A minibinder against a PadR-family regulator

We start with a helical minibinder of 81 residues that rests its second and third helices against the target, a transcription regulator PadR N-terminal domain-containing protein from Halorientalis. All structures and outcomes here are computed predictions, untested by experiment.

Target sequence: MTEGESSTTTDVTYPDLSAFQRDVLIILRRLESSDEDSYGLAIKRHLEDRYDDDVNHGRLYPNLDELVELGLVERGEIDKRTNRYTLTADGLALLQSHADSLDELLD

Starting binder: MNLKEIEKALDEIHETLDESGRAYLNDILFYVREAMKNPGERKEYIKYALQIIEAAIAMGKVDKKVEKILRKIYEDAKKLL

Predicted structure:
């Protein structure tokens, strides 16, 4: 159960993440919702579309690493040759908690 | 080295790395292969591979022995731009 068992999994909160890291989580959720493969180039292109600007792989990969280390993103493989990045239960919960707080504020 | 030789050298390094290092080399190899498949976009894909090599070194994803090899690959790939 995500709620019961994940209560001890993270002390990371949404404000602890950089704006870029927050956007990476959003893009990963967007890719999941559209059933698109979430490999490095796909993430880069969606971020570039969001920013209307270039996103350097040298910036992207260390941030993906950190999100994996924080337990918010899982690294897997497409066809054993291409990395796939997906939200963990903790990553999704963090986005949901933030969305809930905004809903409460804007009511 | 040409792209085919670069790919081969990267494949050999890939087999020696732990999971974290292999993750970076997966995407380096992805772009090297895309450069070979797509001549019209070769320089773009080579540039992406170079950026990931830089990140792998900067983040300490490879030991000093492999880093030396990657730096040589980096310089050779840069000549293809």
């Amino acid at each position: 159960m995500t709620e019961g068992e994940s209560s001890t999994t993270t002390d990371v909160t949404y404000p602890d993440l950089s704006a870029f890291q927050r956007d990476v989580l959003i893009i990963l959720r967007r890719l999941e919702s559209s059933d698109e493969d979430s490999y490095g180039l796909a993430i880069k292109r969606h971020l570039e579309d969001r920013y209307d600007d270039d996103v350097n792989h040298g910036r992207l990969y260390p941030n993906l690493d950190e999100l994996v280390e924080l337990g918010l993103v899982e690294r897997g493989e497409i066809d054993k040759r291409t990395n796939r990045y997906t939200l963990t239960a903790d990553g999704l919960a963090l986005l949901q908690s933030h969305a809930d707080s905004l809903d409460e504020l804007l009511d | 080295m040409n792209l085919k030789e670069i790919e081969k050298a990267l494949d050999e390094i890939h087999e020696t790395l732990d999971e974290s290092g292999r993750a970076y080399l997966n995407d380096i190899l992805f772009y090297v292969r895309e450069a070979m498949k797509n001549p019209g976009e070769r320089k773009e894909y080579i540039k992406y591979a170079l950026q990931i090599i830089e990140a792998a070194i900067a983040m300490g994803k490879v030991d000093k022995k492999v880093e030396k090899i990657l730096r040589k690959i980096y310089e050779d790939a840069k000549k293809l731009l």

At the center, the binder's D27, Y31 and I52 gather around target H57 and Y61, with binder F30 nearby on target Y39 and L41. To one side, binder A23 and N26 meet the target's strands, while a loop residue of the binder, K61, forms a salt bridge with target D65. Each mutant is built on and compared with the best design so far, which we'll call the baseline.

Let's begin with Y31R in helix 2, where the tyrosine lies against target L41 and H57 and hydrogen-bonds to the histidine. Computed binding drops sharply. No reliable bound arrangement emerges, so we can only infer that a charged side chain suits this partly nonpolar patch poorly.

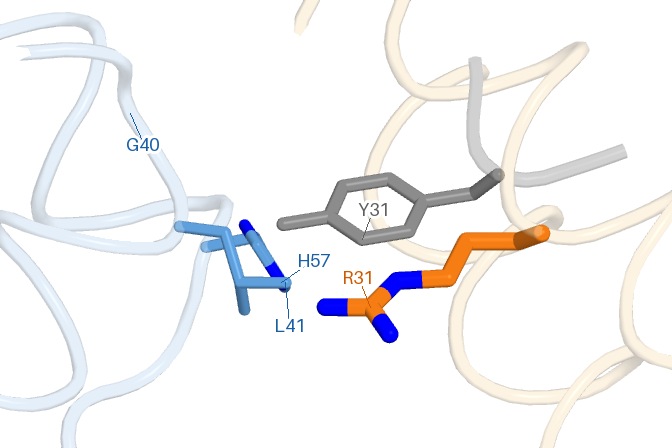
Y31R beside target G40, L41 and H57, with the old side chain gray, the new one orange and target residues blue. Throughout, dashed lines are the polar contacts of just the one model drawn; the text follows the consensus of the predictions, so the two can differ.

In helix 3, I52T replaces an isoleucine touching target H57 and Y61. The prediction is essentially unchanged. Threonine keeps only the Y61 contact, but new polar contacts elsewhere, including a hydrogen bond from binder Y31 to target Y61, may compensate. We keep isoleucine.

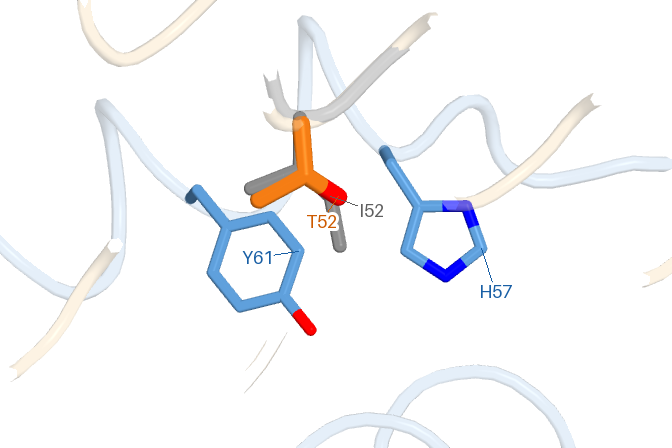
I52T with target H57 and Y61.

A9V alters a helix 1 alanine with no lasting target contact. Expected affinity stays about the same, and so does our baseline. Valine makes no lasting contact either, and although binder D11 and H14 now reach target R81, they bring no evident benefit.

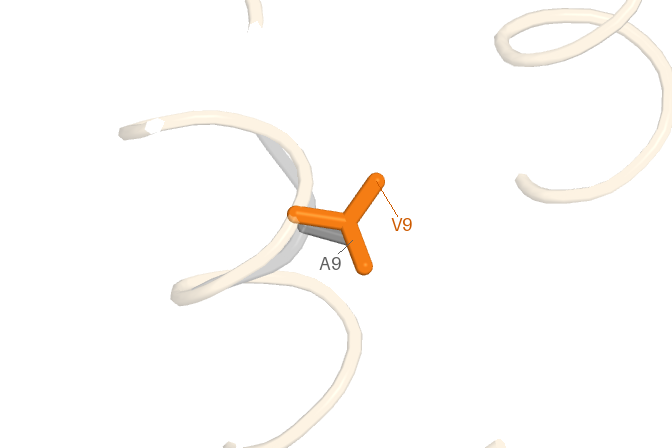
A9V, with no target residue close enough to draw.

Now take D27Q. This helix 2 aspartate leans on target Y61 and hydrogen-bonds to both Y61 and N83. The mutant comes out level in the prediction. Glutamine holds Y61 but lets go of N83, suggesting that a neutral amide can roughly stand in. Aspartate stays.

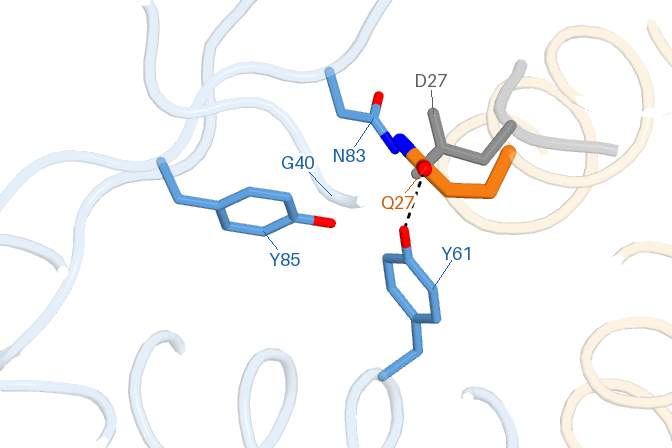
D27Q among target G40, Y61, N83 and Y85.

E44Q+Q51K+K61N changes helix 3 and the following loop. Binder E44 has no steady partner, Q51 touches target N56 and hydrogen-bonds to the backbone of target H57, and K61 pairs with target D65. The combination is predicted to weaken binding greatly, leaving the binder's placement uncertain. Losing those polar links is a plausible cause, but we can't single out one substitution.

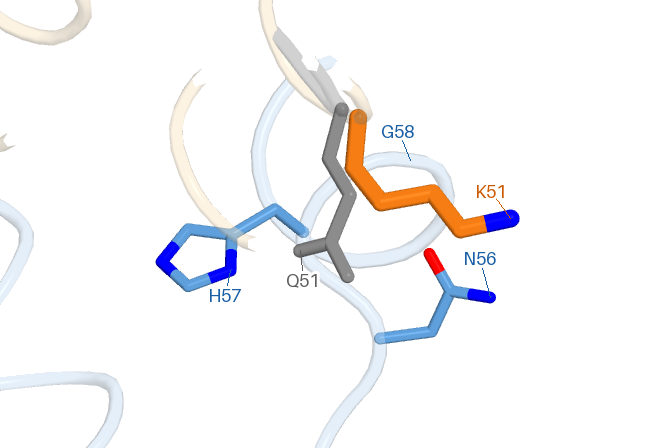
Q51K near target N56, H57 and G58.

In A23E+D27I+K61L, we replace the alanine resting on target R75, the aspartate bonded to target Y61 and N83, and the lysine paired with target D65. This mutant falls far behind in the prediction, with no dependable complex to inspect. Isoleucine and leucine cannot make the old polar contacts, which may matter, though the three effects are entangled.

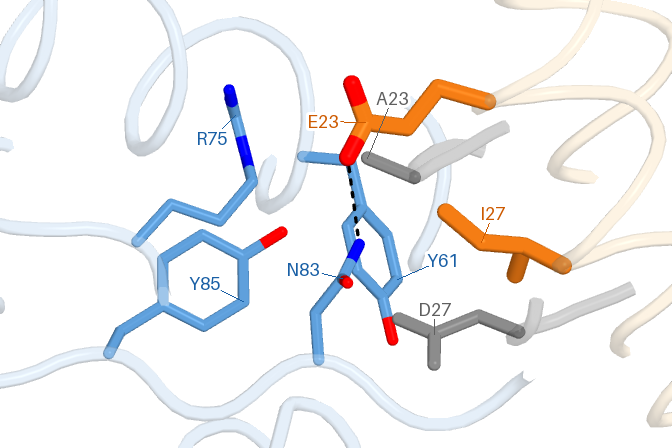
A23E+D27I with target Y61, R75, N83 and Y85.

D27E lengthens that same aspartate, the partner of target Y61 and N83, by one carbon. It is expected to enhance affinity. Glutamate keeps both hydrogen bonds and adds one to target Y85, while binder F30 picks up target T82. Since the equally long glutamine gives no gain, reach and charge probably help together. E27 enters the baseline.

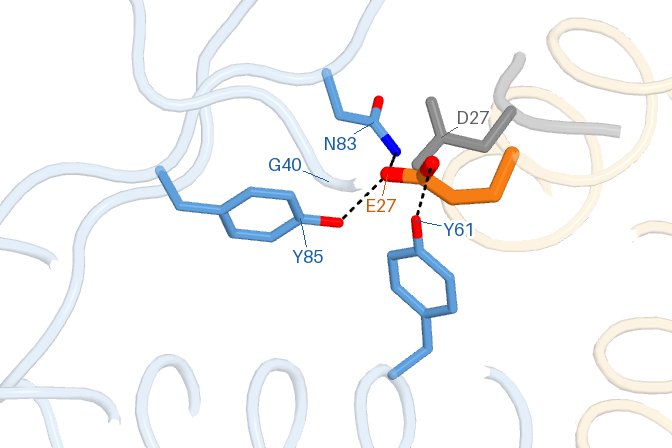
D27E among target G40, Y61, N83 and Y85.

A turn earlier, Y24K removes a ring that lies against target Y61 and D65. Computed binding hardly moves. Lysine only grazes those residues and target R75, and binder E27 loses its hydrogen bond to Y61. Added packing by binder E27, Q51 and M59 may offset this. We retain tyrosine.

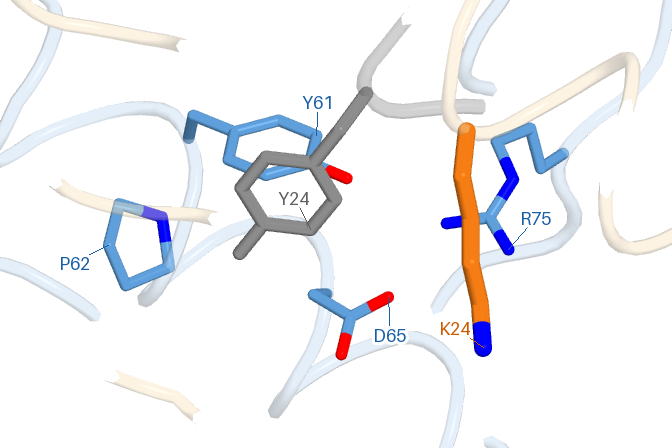
Y24K beside target Y61, P62, D65 and R75.

Over in helix 3, Y48Q replaces a tyrosine resting on target K44 and H57. The substitution is predicted to weaken binding. Glutamine touches H57 and hydrogen-bonds to it but gives up K44, so perhaps the bond doesn't repay the lost ring packing.

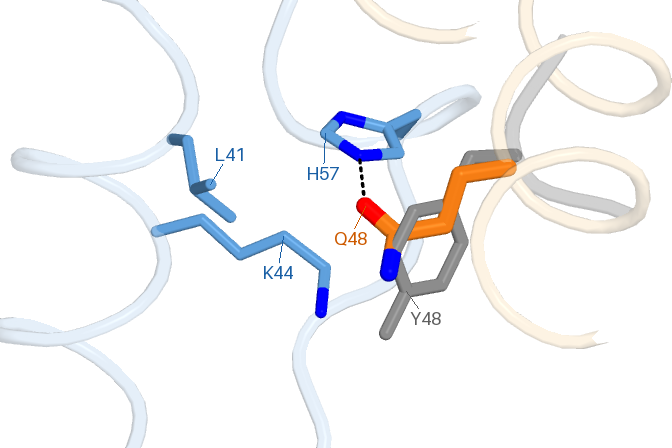
Y48Q with target L41, K44 and H57.

Y48S takes the same ring away from target K44 and H57. This mutant comes out ahead in the prediction and becomes the baseline. Serine touches and hydrogen-bonds to H57, but so does glutamine, so that bond alone is no explanation. A short side chain may let its neighbors settle differently: binder Y31 now presses on target Y61, and binder Q51 on target H57.

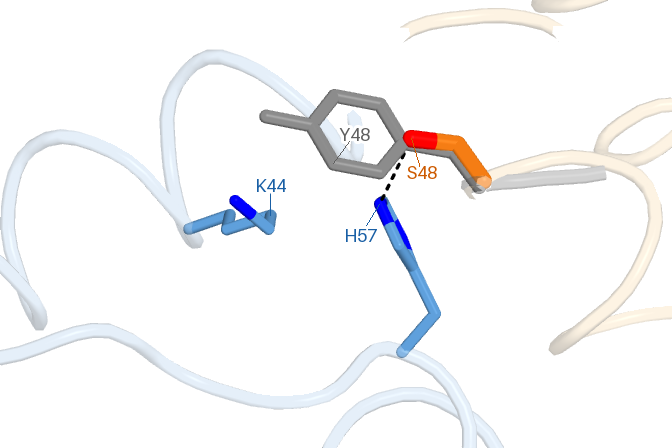
Y48S with target K44 and H57.

K61E reverses the charge of the loop lysine, which in this baseline forms salt bridges with target D65 and E69. Computed binding goes down. Both bridges disappear and the glutamate sits close to D65, so attraction has probably given way to repulsion.

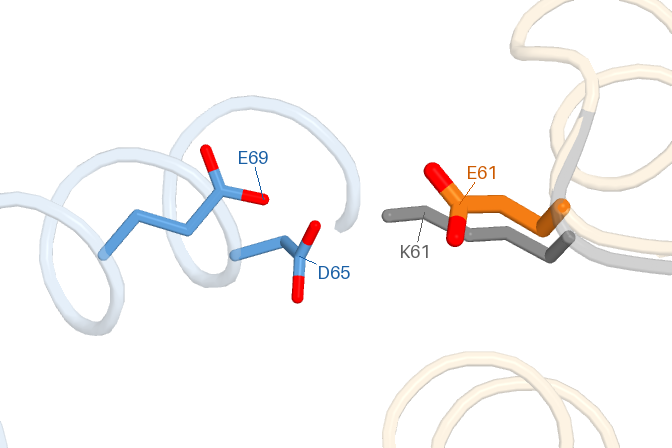
K61E near target D65 and E69.

K37E makes the same reversal in helix 2, at a lysine without a steady target partner. Predicted affinity is much as before. The glutamate finds no partner either, which likely explains the indifference, and we leave the lysine in place.

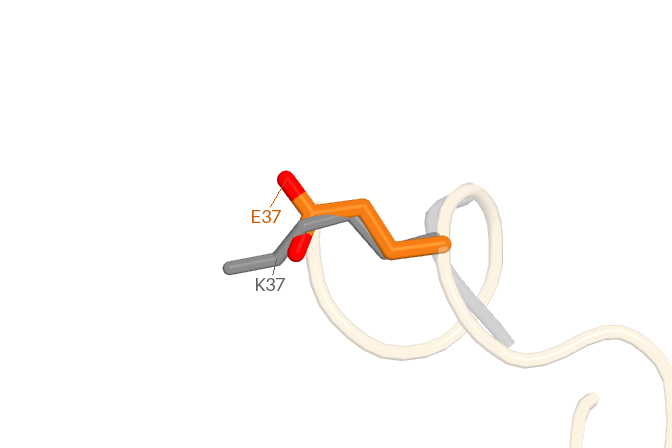
K37E, with no target residue near enough to show.

Now consider G21A+Y31L+Y45L. Binder G21 has no lasting target contact, Y31 lies against target L41, H57 and Y61 with a hydrogen bond to Y61, and Y45 just brushes target L41 and R45. Together the substitutions are predicted to strengthen binding, and we carry all three forward. Both leucines meet target L41, and L31 also touches target H57. Binder E27 trades target N83 for H57, and binder Y24 gains a hydrogen bond to target D65. The leucines may fit the nonpolar patch better, and alanine, still without a target contact, may steady helix 2, but we can't divide the credit.

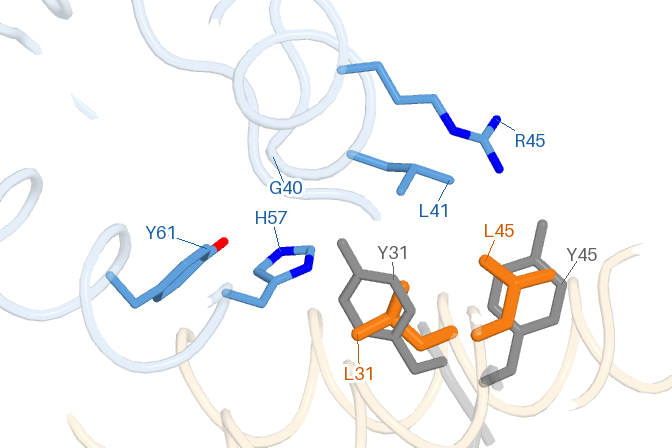
Y31L+Y45L with target G40, L41, R45, H57 and Y61.

A23E now appears on its own. The alanine sits against target R75, its backbone hydrogen-bonded to target N83. The change is expected to reduce affinity. Yet glutamate keeps both contacts and adds a salt bridge to R75, so its own contacts don't explain the result. Binder E27 does lose its packing against target H57, and stripping water from the new charge may carry a cost.

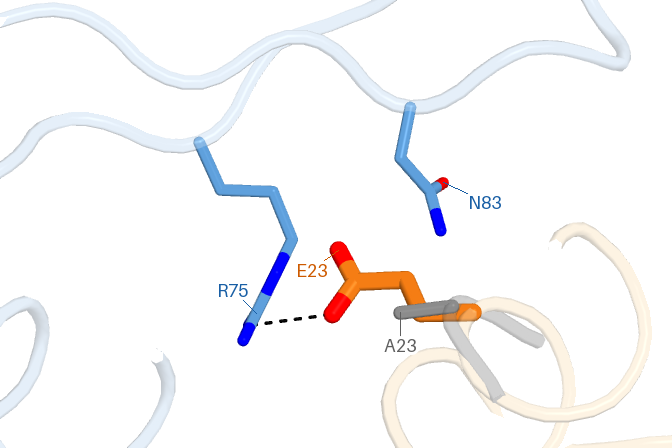
A23E beside target R75 and N83.

With I52N we return to the isoleucine on target H57 and Y61. Computed binding falls steeply. Asparagine hydrogen-bonds to H57 but leaves Y61, and binder E27 switches from H57 to target N83 and Y85. Threonine, tolerated in the starting design, keeps the Y61 contact, so some nonpolar surface against that ring seems important.

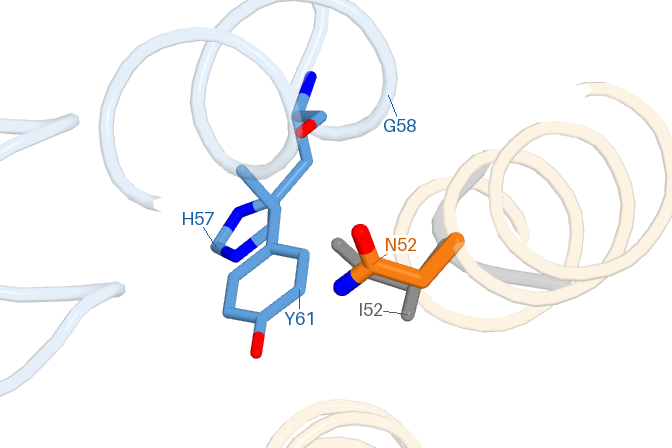
I52N with target H57, G58 and Y61.

E27Y puts a ring in place of the glutamate that hydrogen-bonds to target H57 and Y61. It is expected to reduce affinity substantially. Tyrosine lies against target Y61 and Y85 and bonds to Y85, but the whole binder shifts. Its F30 loses target Y39 and T82, and its E41 loses a salt bridge to target R45. The ring is probably too bulky for this polar site.

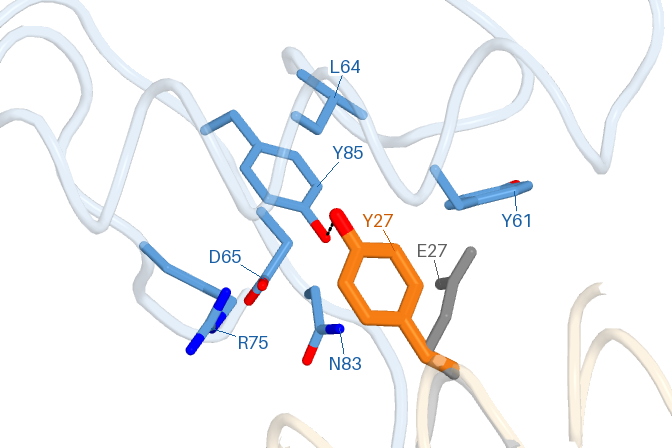
E27Y, with the old binder laid onto the new pose, among target Y61, L64, D65, R75, N83 and Y85.

E41K reverses the charge of that loop glutamate paired with target R45. The prediction shows no real difference, so glutamate stays. Lysine now sits near the positive R45, and binder E44 loses its bridge to target K44. The contacts don't account for this tolerance, though water may screen these charges.

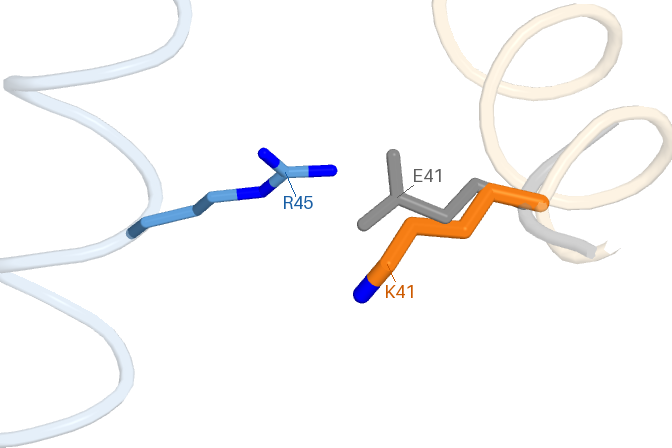
E41K beside target R45.

S48N enlarges the serine that touches and hydrogen-bonds to target H57. Computed binding holds about steady, and we keep serine. Asparagine rests on target K44 and H57 without the hydrogen bond, while binder L31 and L45 lose some packing. Again, compactness seems to matter more than that bond.

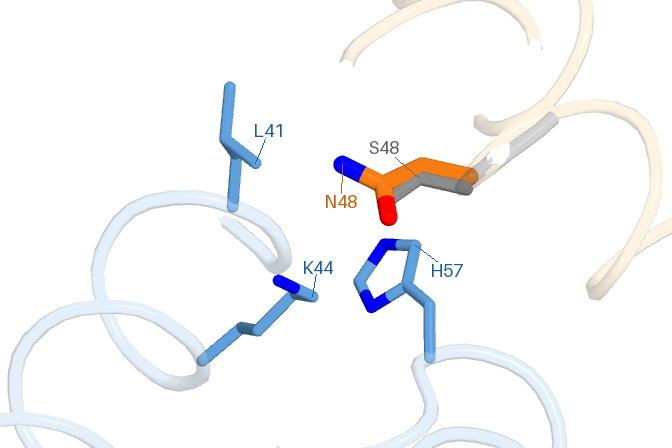
S48N with target L41, K44 and H57.

The best design overall is therefore G21A+D27E+Y31L+Y45L+Y48S. It comes out far ahead of the start in the prediction, with a confidently modelled interface.

Final binder: MNLKEIEKALDEIHETLDESARAYLNEILFLVREAMKNPGERKELIKSALQIIEAAIAMGKVDKKVEKILRKIYEDAKKLL

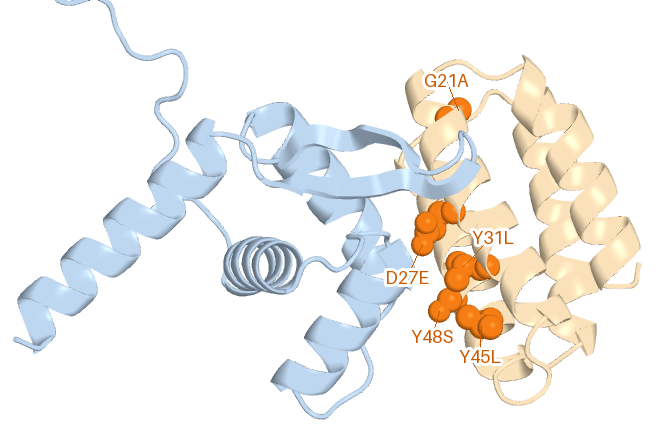
The final complex, with the target pale blue, the binder pale orange and side chains that differ from the start as orange spheres.

So what does this target want? The predictions favor a close fit around its H57, Y61 and L41. On the binder, that means glutamate at 27 for reach and hydrogen bonding, and a branched residue such as isoleucine at 52 to cover target Y61. At 48 they favor compact serine or asparagine, although size isn't everything, since tyrosine beats glutamine. Leucines at 31 and 45 are favored as a set with alanine at 21. Around this center, they prefer alanine to glutamate at 23, and lysine to glutamate at 61, opposite target D65. Binder N26, F30 and Q51 also make interface contacts, but none is tested alone.

The predictions argue against arginine at 31, tyrosine at 27 and asparagine at 52 most strongly among the single substitutions, while tolerating the changes tried at binder positions 9, 24, 37 and 41. And they caution us against chasing individual bonds, because an added salt bridge or hydrogen bond can come with weaker computed binding.